The starting design was a helical minibinder of 92 residues, modelled against a DUF4911 domain-containing protein from a Planctomycetota bacterium. All the structures and binding effects described here came from computation, not from experiment.

Target sequence: MSHFIVTFDYDMKKEVMDALREVAGVAVTGMPQRNGTITVKTVTRNLDAETAAVHAMEDIFGVLDVKFIEK

Starting binder sequence: MEEEEDARELLREMERVYEEAAEFLERAARRARGMSARELRREFRERYERMQRVIRVAARETGNPELVARFRRMFRELKRPLFRLVQEVRNR

Computed backbone of the complex, before any changes:
């Protein structure tokens, strides 16, 4: 289980939140902040699945960055 | 050997799409005063989706994680200037 900060375009908050909720193995753990950040966690079986989840988050159009925080 | 040629073709395609998108952003930055944030996102999204398709082809066809990682880095490099420009236009 790993935690990430997702940086996103706040004007696209709804689209980004909807997309994040659909990424397999990803759970949103906090409230989106006005500075365009939100904390998520990954619950995946292995490193390959975690990598796929991170890539899926990065592929969301309104997402600017996905940064690892901790396990 | 044929895998190396396929990877070269995909790299060239990704570089071309990247350059077209970067050129669009440069032009939009010079003329952004007449373009809304919504128009910028819409115009760029089509180019974004083209780059995503190249990344998916690379992942499916090559089995080359270094190439795919390179393409994802190129892809991410364009999002920052896009959204910086969107912020500049919105704040006018």

The binder laid its second and third helices across a largely acidic surface. The target's Phe61 projected from a loop into a cluster formed by the binder's Phe44, Arg45, Tyr48, Leu82 and Phe83. Around this, binder arginines made salt bridges: Arg41 with Asp9 and Asp11, Arg45 with Glu15, Arg72 with Asp59, Arg76 with Glu58, Arg80 with Asp65, and Arg90 with Asp11. The binder's Tyr48, Gln52 and Lys79 hydrogen-bonded to the target's backbone.

Each variant was compared with the reference, meaning the best design up to that point.

## Variant 1: M14F

Let's begin with M14F, which left predicted binding about the same. The binder's position 14 lay on the first helix, and neither methionine nor the bulkier phenylalanine made steady contact with the target. The starting design remained the reference.

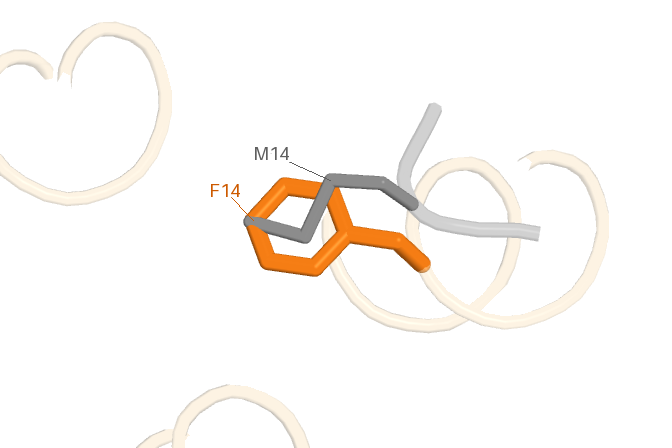
M14F is shown with no target residue close enough to draw; in the close-ups, old side chains are gray, new ones orange and target residues blue. These views use one predicted model apiece and draw its polar contacts as dashes; the discussion ignores those that don't recur across predictions.

## Variant 2: Y48K

For predicted binding, Y48K was harmful. Tyr48, on the binder's second helix, had packed against the target's Phe61 and hydrogen-bonded to the backbone of Asp59. The lysine variant could not be placed with confidence, so its contacts were unknown. Positive charge might seem apt near an acidic surface, but a flexible lysine was probably a poor substitute for a ring that could both pack and hydrogen-bond. The edit was dropped.

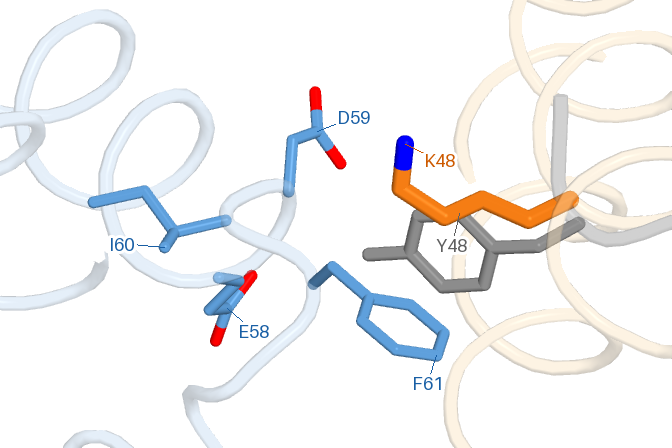
Y48K is shown beside the target's Glu58, Asp59, Ile60 and Phe61.

## Variant 3: R72H

Checked in silico, R72H looked like a wash. Arg72, on the binder's third helix, had rested against the target's His55 and formed a salt bridge with Asp59. Histidine lost the packing but hydrogen-bonded to Asp59, while the binder's Arg90 gained a bridge to Asp9. Keeping a polar partner for Asp59 may have been enough. The reference retained arginine.

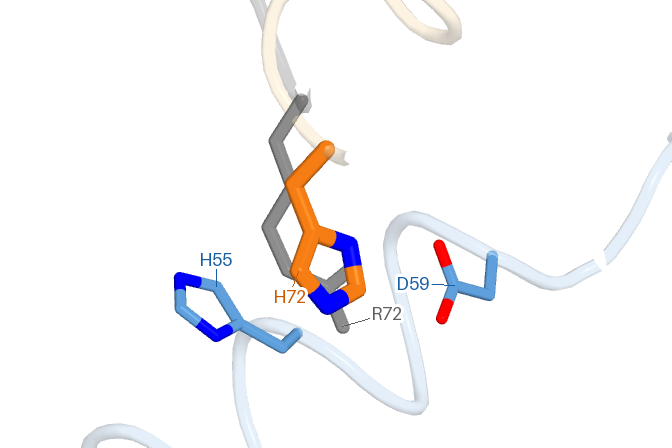
R72H is shown with the target's His55 and Asp59.

## Variant 4: F83V

Next came F83V, which hurt predicted binding. Phe83, on the binder's third helix, had spread across the target's Asp9, Met12, Phe61 and Leu64. With valine, the models gave no reliable arrangement of the complex. A short, branched side chain probably could not cover that patch, and it is also less comfortable in a helix. Phenylalanine stayed.

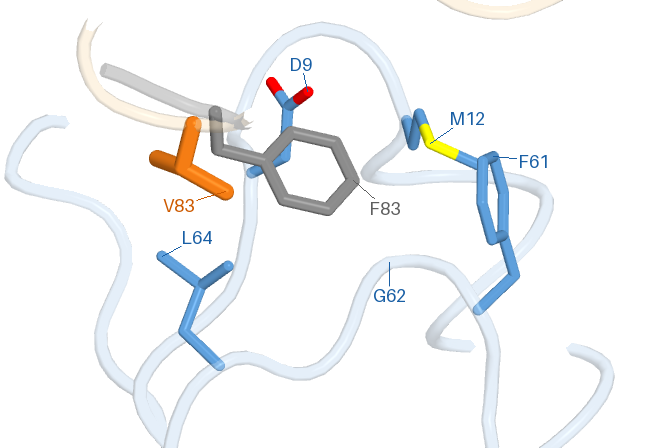
F83V is shown among the target's Asp9, Met12, Phe61, Gly62 and Leu64.

## Variant 5: R41Y and F83M

Together, R41Y and F83M were detrimental to modelled binding. Arg41, on the binder's second helix, had bridged to the target's Asp9 and Asp11 and packed on Met12, which Phe83 also touched. The variant's placement was uncertain. Tyrosine removed a positive charge and methionine replaced a rigid ring with a flexible chain, so either could have been responsible. Neither was kept.

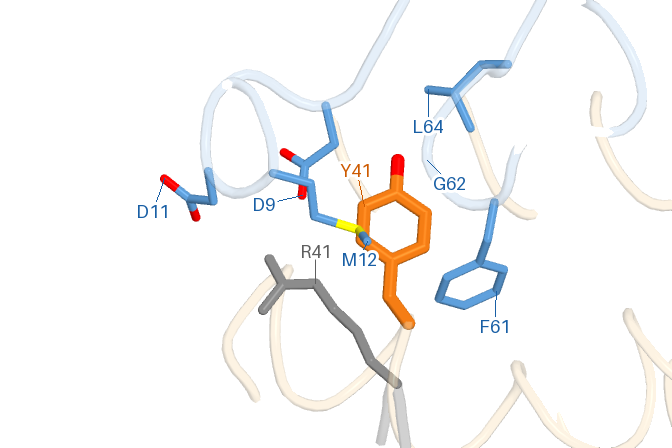
R41Y is shown with the target's Asp9, Asp11, Met12, Phe61, Gly62 and Leu64.

## Variant 6: Q52K

In the calculations, Q52K came out about even. Gln52, on the binder's second helix, had hydrogen-bonded to the backbone of the target's Asp59, whereas lysine only grazed that residue. This suggested that the hydrogen bond was dispensable, and that a nearby positive charge offered little without a proper salt bridge. The reference was unchanged.

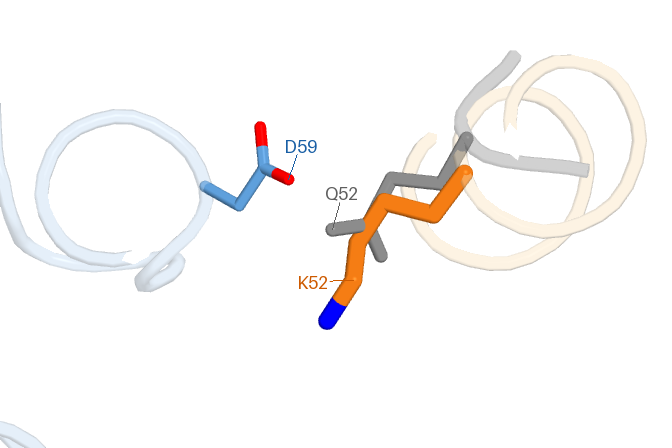
Q52K is shown next to the target's Asp59.

## Variant 7: E88R

Now take E88R, which helped predicted binding. Neither residue at this position on the binder's third helix touched the target steadily, and the only change noted elsewhere was that the binder's Arg90 stopped packing on Asp11. The contacts therefore did not explain the gain. Reversing a negative charge may have improved long-range attraction to the acidic surface. This variant became the reference.

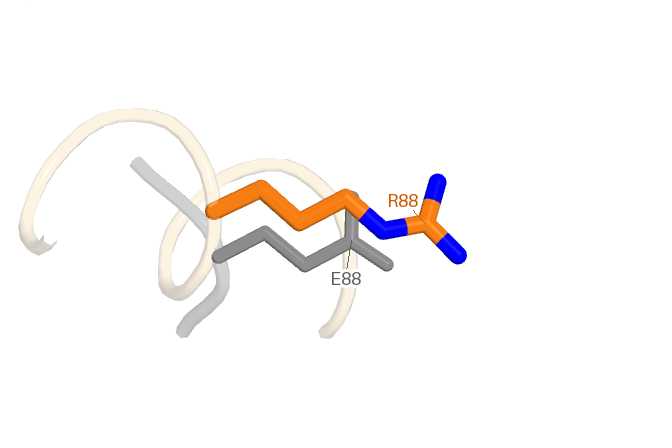
E88R is shown with no target residue near enough to appear.

## Variant 8: Y48H and F83H

For modelled binding, the pairing of Y48H and F83H was beneficial. The binder's His48 preserved tyrosine's hydrogen bond to the target's Asp59 backbone and its packing on Phe61, though it no longer packed on Asp59. His83 packed on Asp9 and Leu64, without the contacts to Met12 and Phe61 that phenylalanine had made.

Unlike the lysine, valine and methionine tried at these positions, histidine retained a flat ring, and its polarity may have suited the neighbouring carboxylates. Neither edit could be credited separately, and both were carried forward.

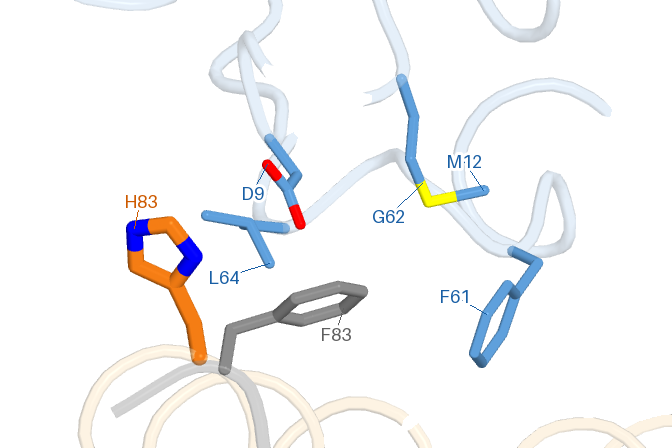
F83H is shown with the target's Asp9, Met12, Phe61, Gly62 and Leu64.

## Variant 9: Q52V and V68D

Run through the models, Q52V with V68D looked like an upgrade. In the current reference, the binder's Gln52 simply packed on the target's Asp59, and valine did likewise. On the third helix, Val68 had made no steady contact, and aspartate only brushed the target's His55.

More changed elsewhere. The binder's Arg56 gained a salt bridge to Asp59, Arg72 gained one to Glu58, and Arg41 packed on Phe61. In exchange, Arg41 lost its bridge to Asp11, Arg76 its packing on Glu58, and Lys79 its hydrogen bond to the Ile60 backbone. The benefit may have come from this resettling, though the responsible edit was unclear. Both entered the reference.

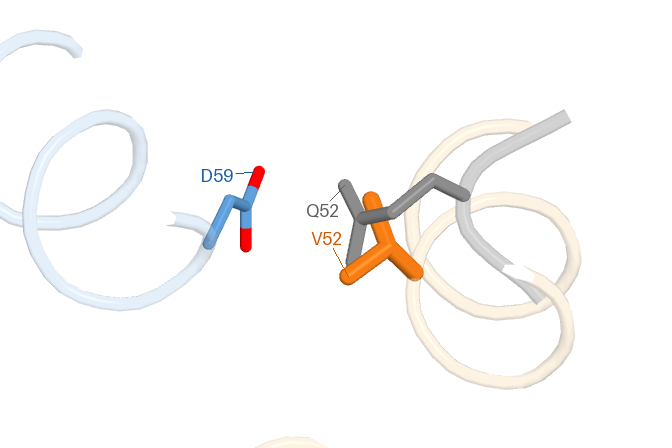
Q52V is shown against the target's Asp59.

## Variant 10: R45K

Turning to R45K, predicted binding hardly changed. Arg45, on the binder's second helix, had packed on the target's Phe61 and bridged to Glu15. Lysine kept the packing but lost the bridge. The binder's His83, which touched Phe61 in models of the current reference, also lost that contact. A long, positive side chain apparently sufficed without pairing directly with Glu15. Arginine was retained.

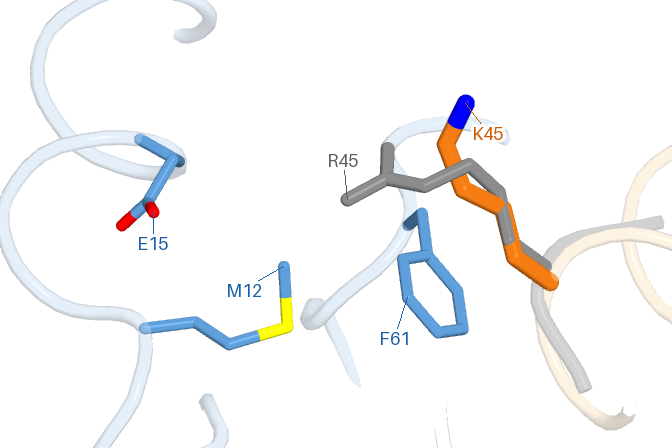
R45K is shown with the target's Met12, Glu15 and Phe61.

## Variant 11: R72E

For predicted binding, R72E was severely harmful. The binder's Arg72 by now bridged to both Glu58 and Asp59 of the target while packing on His55. With glutamate, no convincing placement emerged. Histidine had been tolerated earlier, so the likely problem was a negative charge facing those carboxylates, beyond the mere loss of arginine. The edit was discarded.

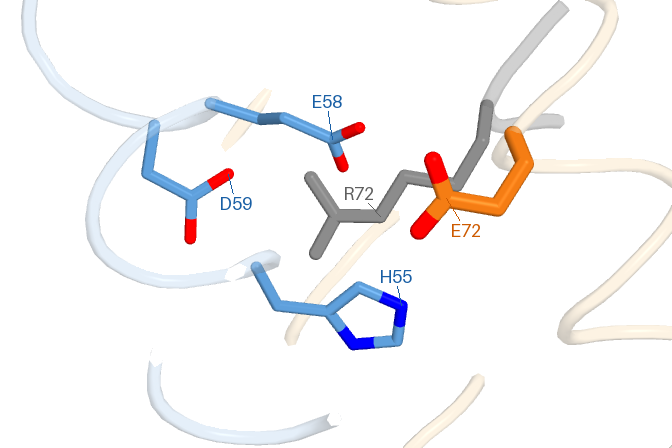
R72E is shown with the target's His55, Glu58 and Asp59.

## Variant 12: M14F and L82H

Tested computationally, M14F with L82H was roughly a draw. The binder's Phe14 again stayed clear of the target. Leu82, on the third helix, no longer made steady contact in the reference, whereas histidine packed on the target's Phe61. The binder's Arg41 gained packing and a salt bridge with Asp11, but Phe44 and His83 lost touch with Phe61, and His83 lost a hydrogen bond it had been making to Asp9. Gains and losses may have cancelled, and the pair was not adopted.

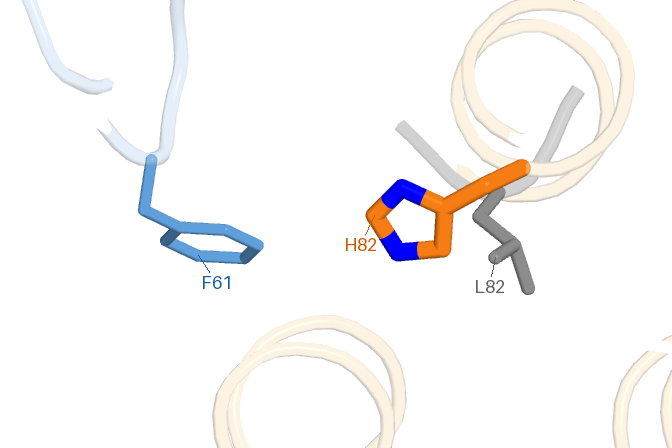
L82H is shown beside the target's Phe61.

## Variant 13: V52N and R72Y

Consider V52N and R72Y, which together hurt predicted binding badly. Both binder positions had contacted the target's Asp59, Val52 by packing and Arg72 through a salt bridge. The models could not settle on a trustworthy complex. Tyrosine was a plausible culprit, being bulky and unable to balance the charge of Glu58 and Asp59, but asparagine also tends to weaken helices and could not be excluded. Neither edit was kept.

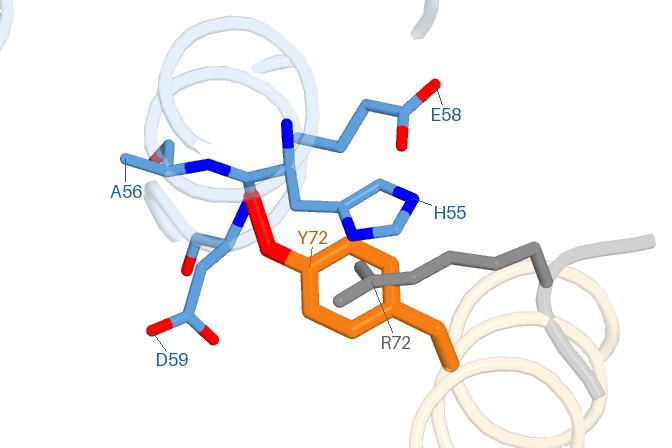
R72Y is shown with the target's His55, Ala56, Glu58 and Asp59.

## Variant 14: L82H

For computed binding, L82H on its own was beneficial. The binder's His82 again reached the target's Phe61, where leucine had lacked steady contact, plausibly through ring-against-ring packing. As before, Arg41 gained its contacts with Asp11, Phe44 and His83 left Phe61, and His83 lost its hydrogen bond to Asp9. This time the binder's Phe75 also packed on Asp59.

M14F may have masked the benefit earlier, despite being neutral alone, although such similar contacts did not clearly account for the difference. L82H joined the reference.

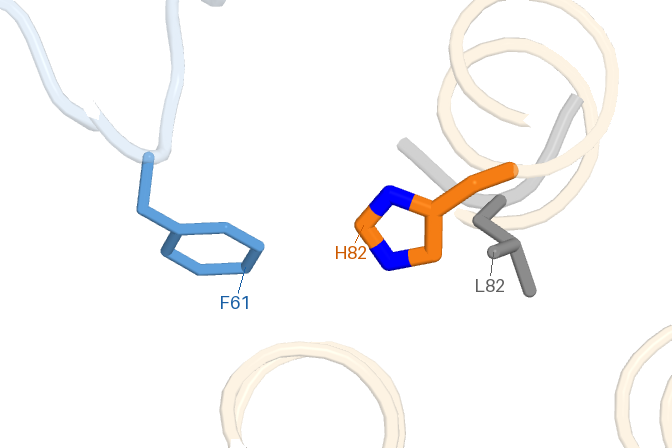
L82H is shown with the target's Phe61.

## Variant 15: L78I

In silico, L78I looked like neither an upgrade nor a downgrade. Neither leucine nor isoleucine at this position on the binder's third helix contacted the target steadily. Nearby, the binder's Lys79 lost its packing on Leu64 and His82 its packing on Phe61, a caution against resting too much on any single modelled contact. Leucine stayed.

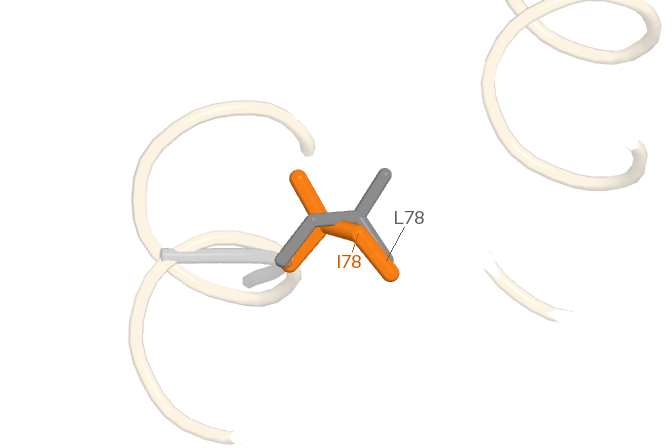
L78I is shown with no target residue within drawing range.

## Variant 16: R45M and H48Y

Then there was R45M with H48Y, which sharply reduced predicted binding. The binder's Arg45 and His48 had both packed on the target's Phe61, with the former bridging to Glu15 and the latter bonding to the Asp59 backbone. The variant's position on the target was unresolved. Since tyrosine had served in earlier references and lysine was tolerated at 45, suspicion fell on the lost positive charge. However, tyrosine might no longer have fitted the altered interface. Both edits were dropped.

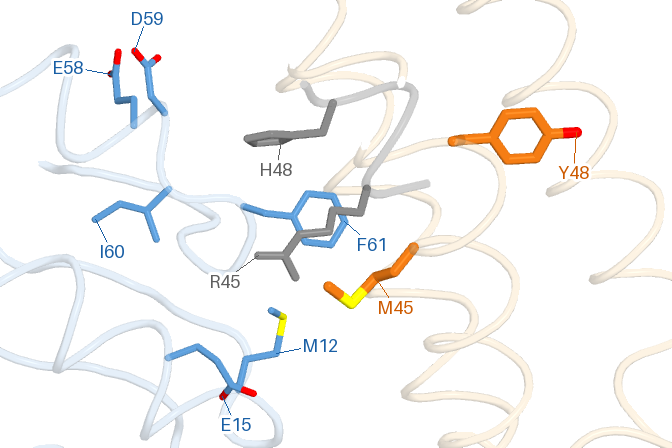
R45M and H48Y are shown with the target's Met12, Glu15, Glu58, Asp59, Ile60 and Phe61.

## Variant 17: R90K

For predicted binding, R90K was beneficial. In the current reference, Arg90, near the end of the binder's third helix, both packed on and bridged to the target's Asp11. Lysine kept only the salt bridge. Charge thus appeared to matter more than packing here, though the contacts did not reveal why lysine did better. The edit was kept.

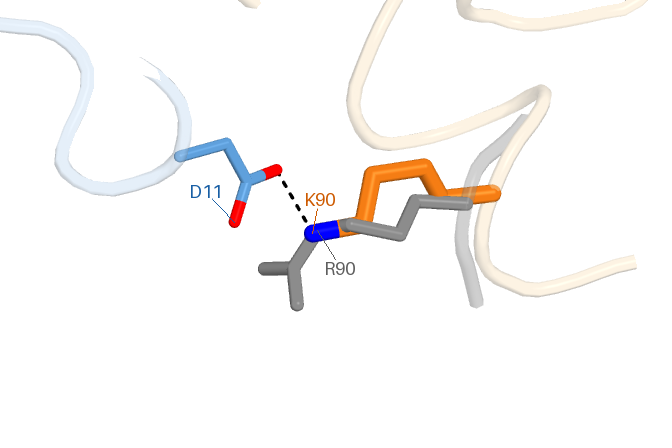
R90K is shown with the target's Asp11.

## The resulting design

Variant 17 was the best design overall, carrying Y48H, Q52V, V68D, L82H, F83H, E88R and R90K. Its predicted binding was far better than that of the starting design, and its interface was modelled with confidence.

Final binder sequence: MEEEEDARELLREMERVYEEAAEFLERAARRARGMSARELRREFRERHERMVRVIRVAARETGNPELDARFRRMFRELKRPHHRLVQRVKNR

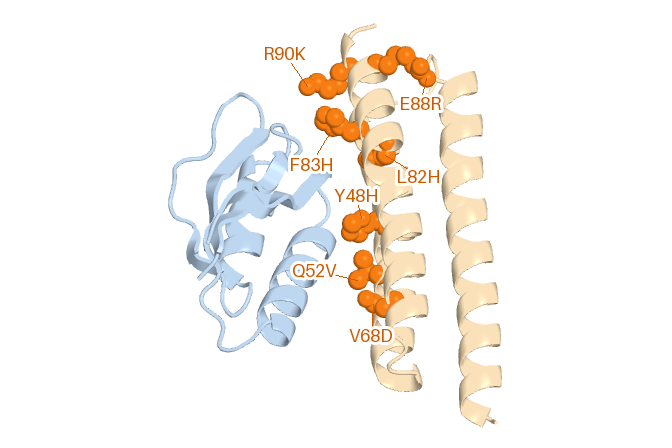
The final complex is shown with the target in pale blue, the binder in pale orange and side chains that differ from the start as orange spheres.

## What this target wants

The predictions favored a binder that surrounded the target's Phe61 and met the neighbouring acids with positive charge. Phe61 was held by the binder's Arg41, Arg45, His48 and His82, while His83 covered Asp9 and Leu64. Flat rings suited positions 48 and 83, with histidine favored when introduced at both together, and histidine also beat leucine at 82.

Around that centre, the models favored basic side chains: Arg41 against the target's Asp9 and Asp11, Arg45 against Glu15, Arg56 and Arg72 against Asp59, Arg76 against Glu58, and Lys90 against Asp11. The binder's Lys79 bonded to the backbone of Glu58 and Val63, and Val52 and Phe75 packed on Asp59. Lysine was tolerated at 45 and histidine at 72, and arginine was preferred to glutamate at 88 even without direct contact.

The predictions argued against lysine at 48, valine at 83 and, most strongly, glutamate at 72. They also disfavored every paired edit that replaced Arg41, Arg45 or Arg72 with an uncharged residue, although the accompanying edits may have shared the blame.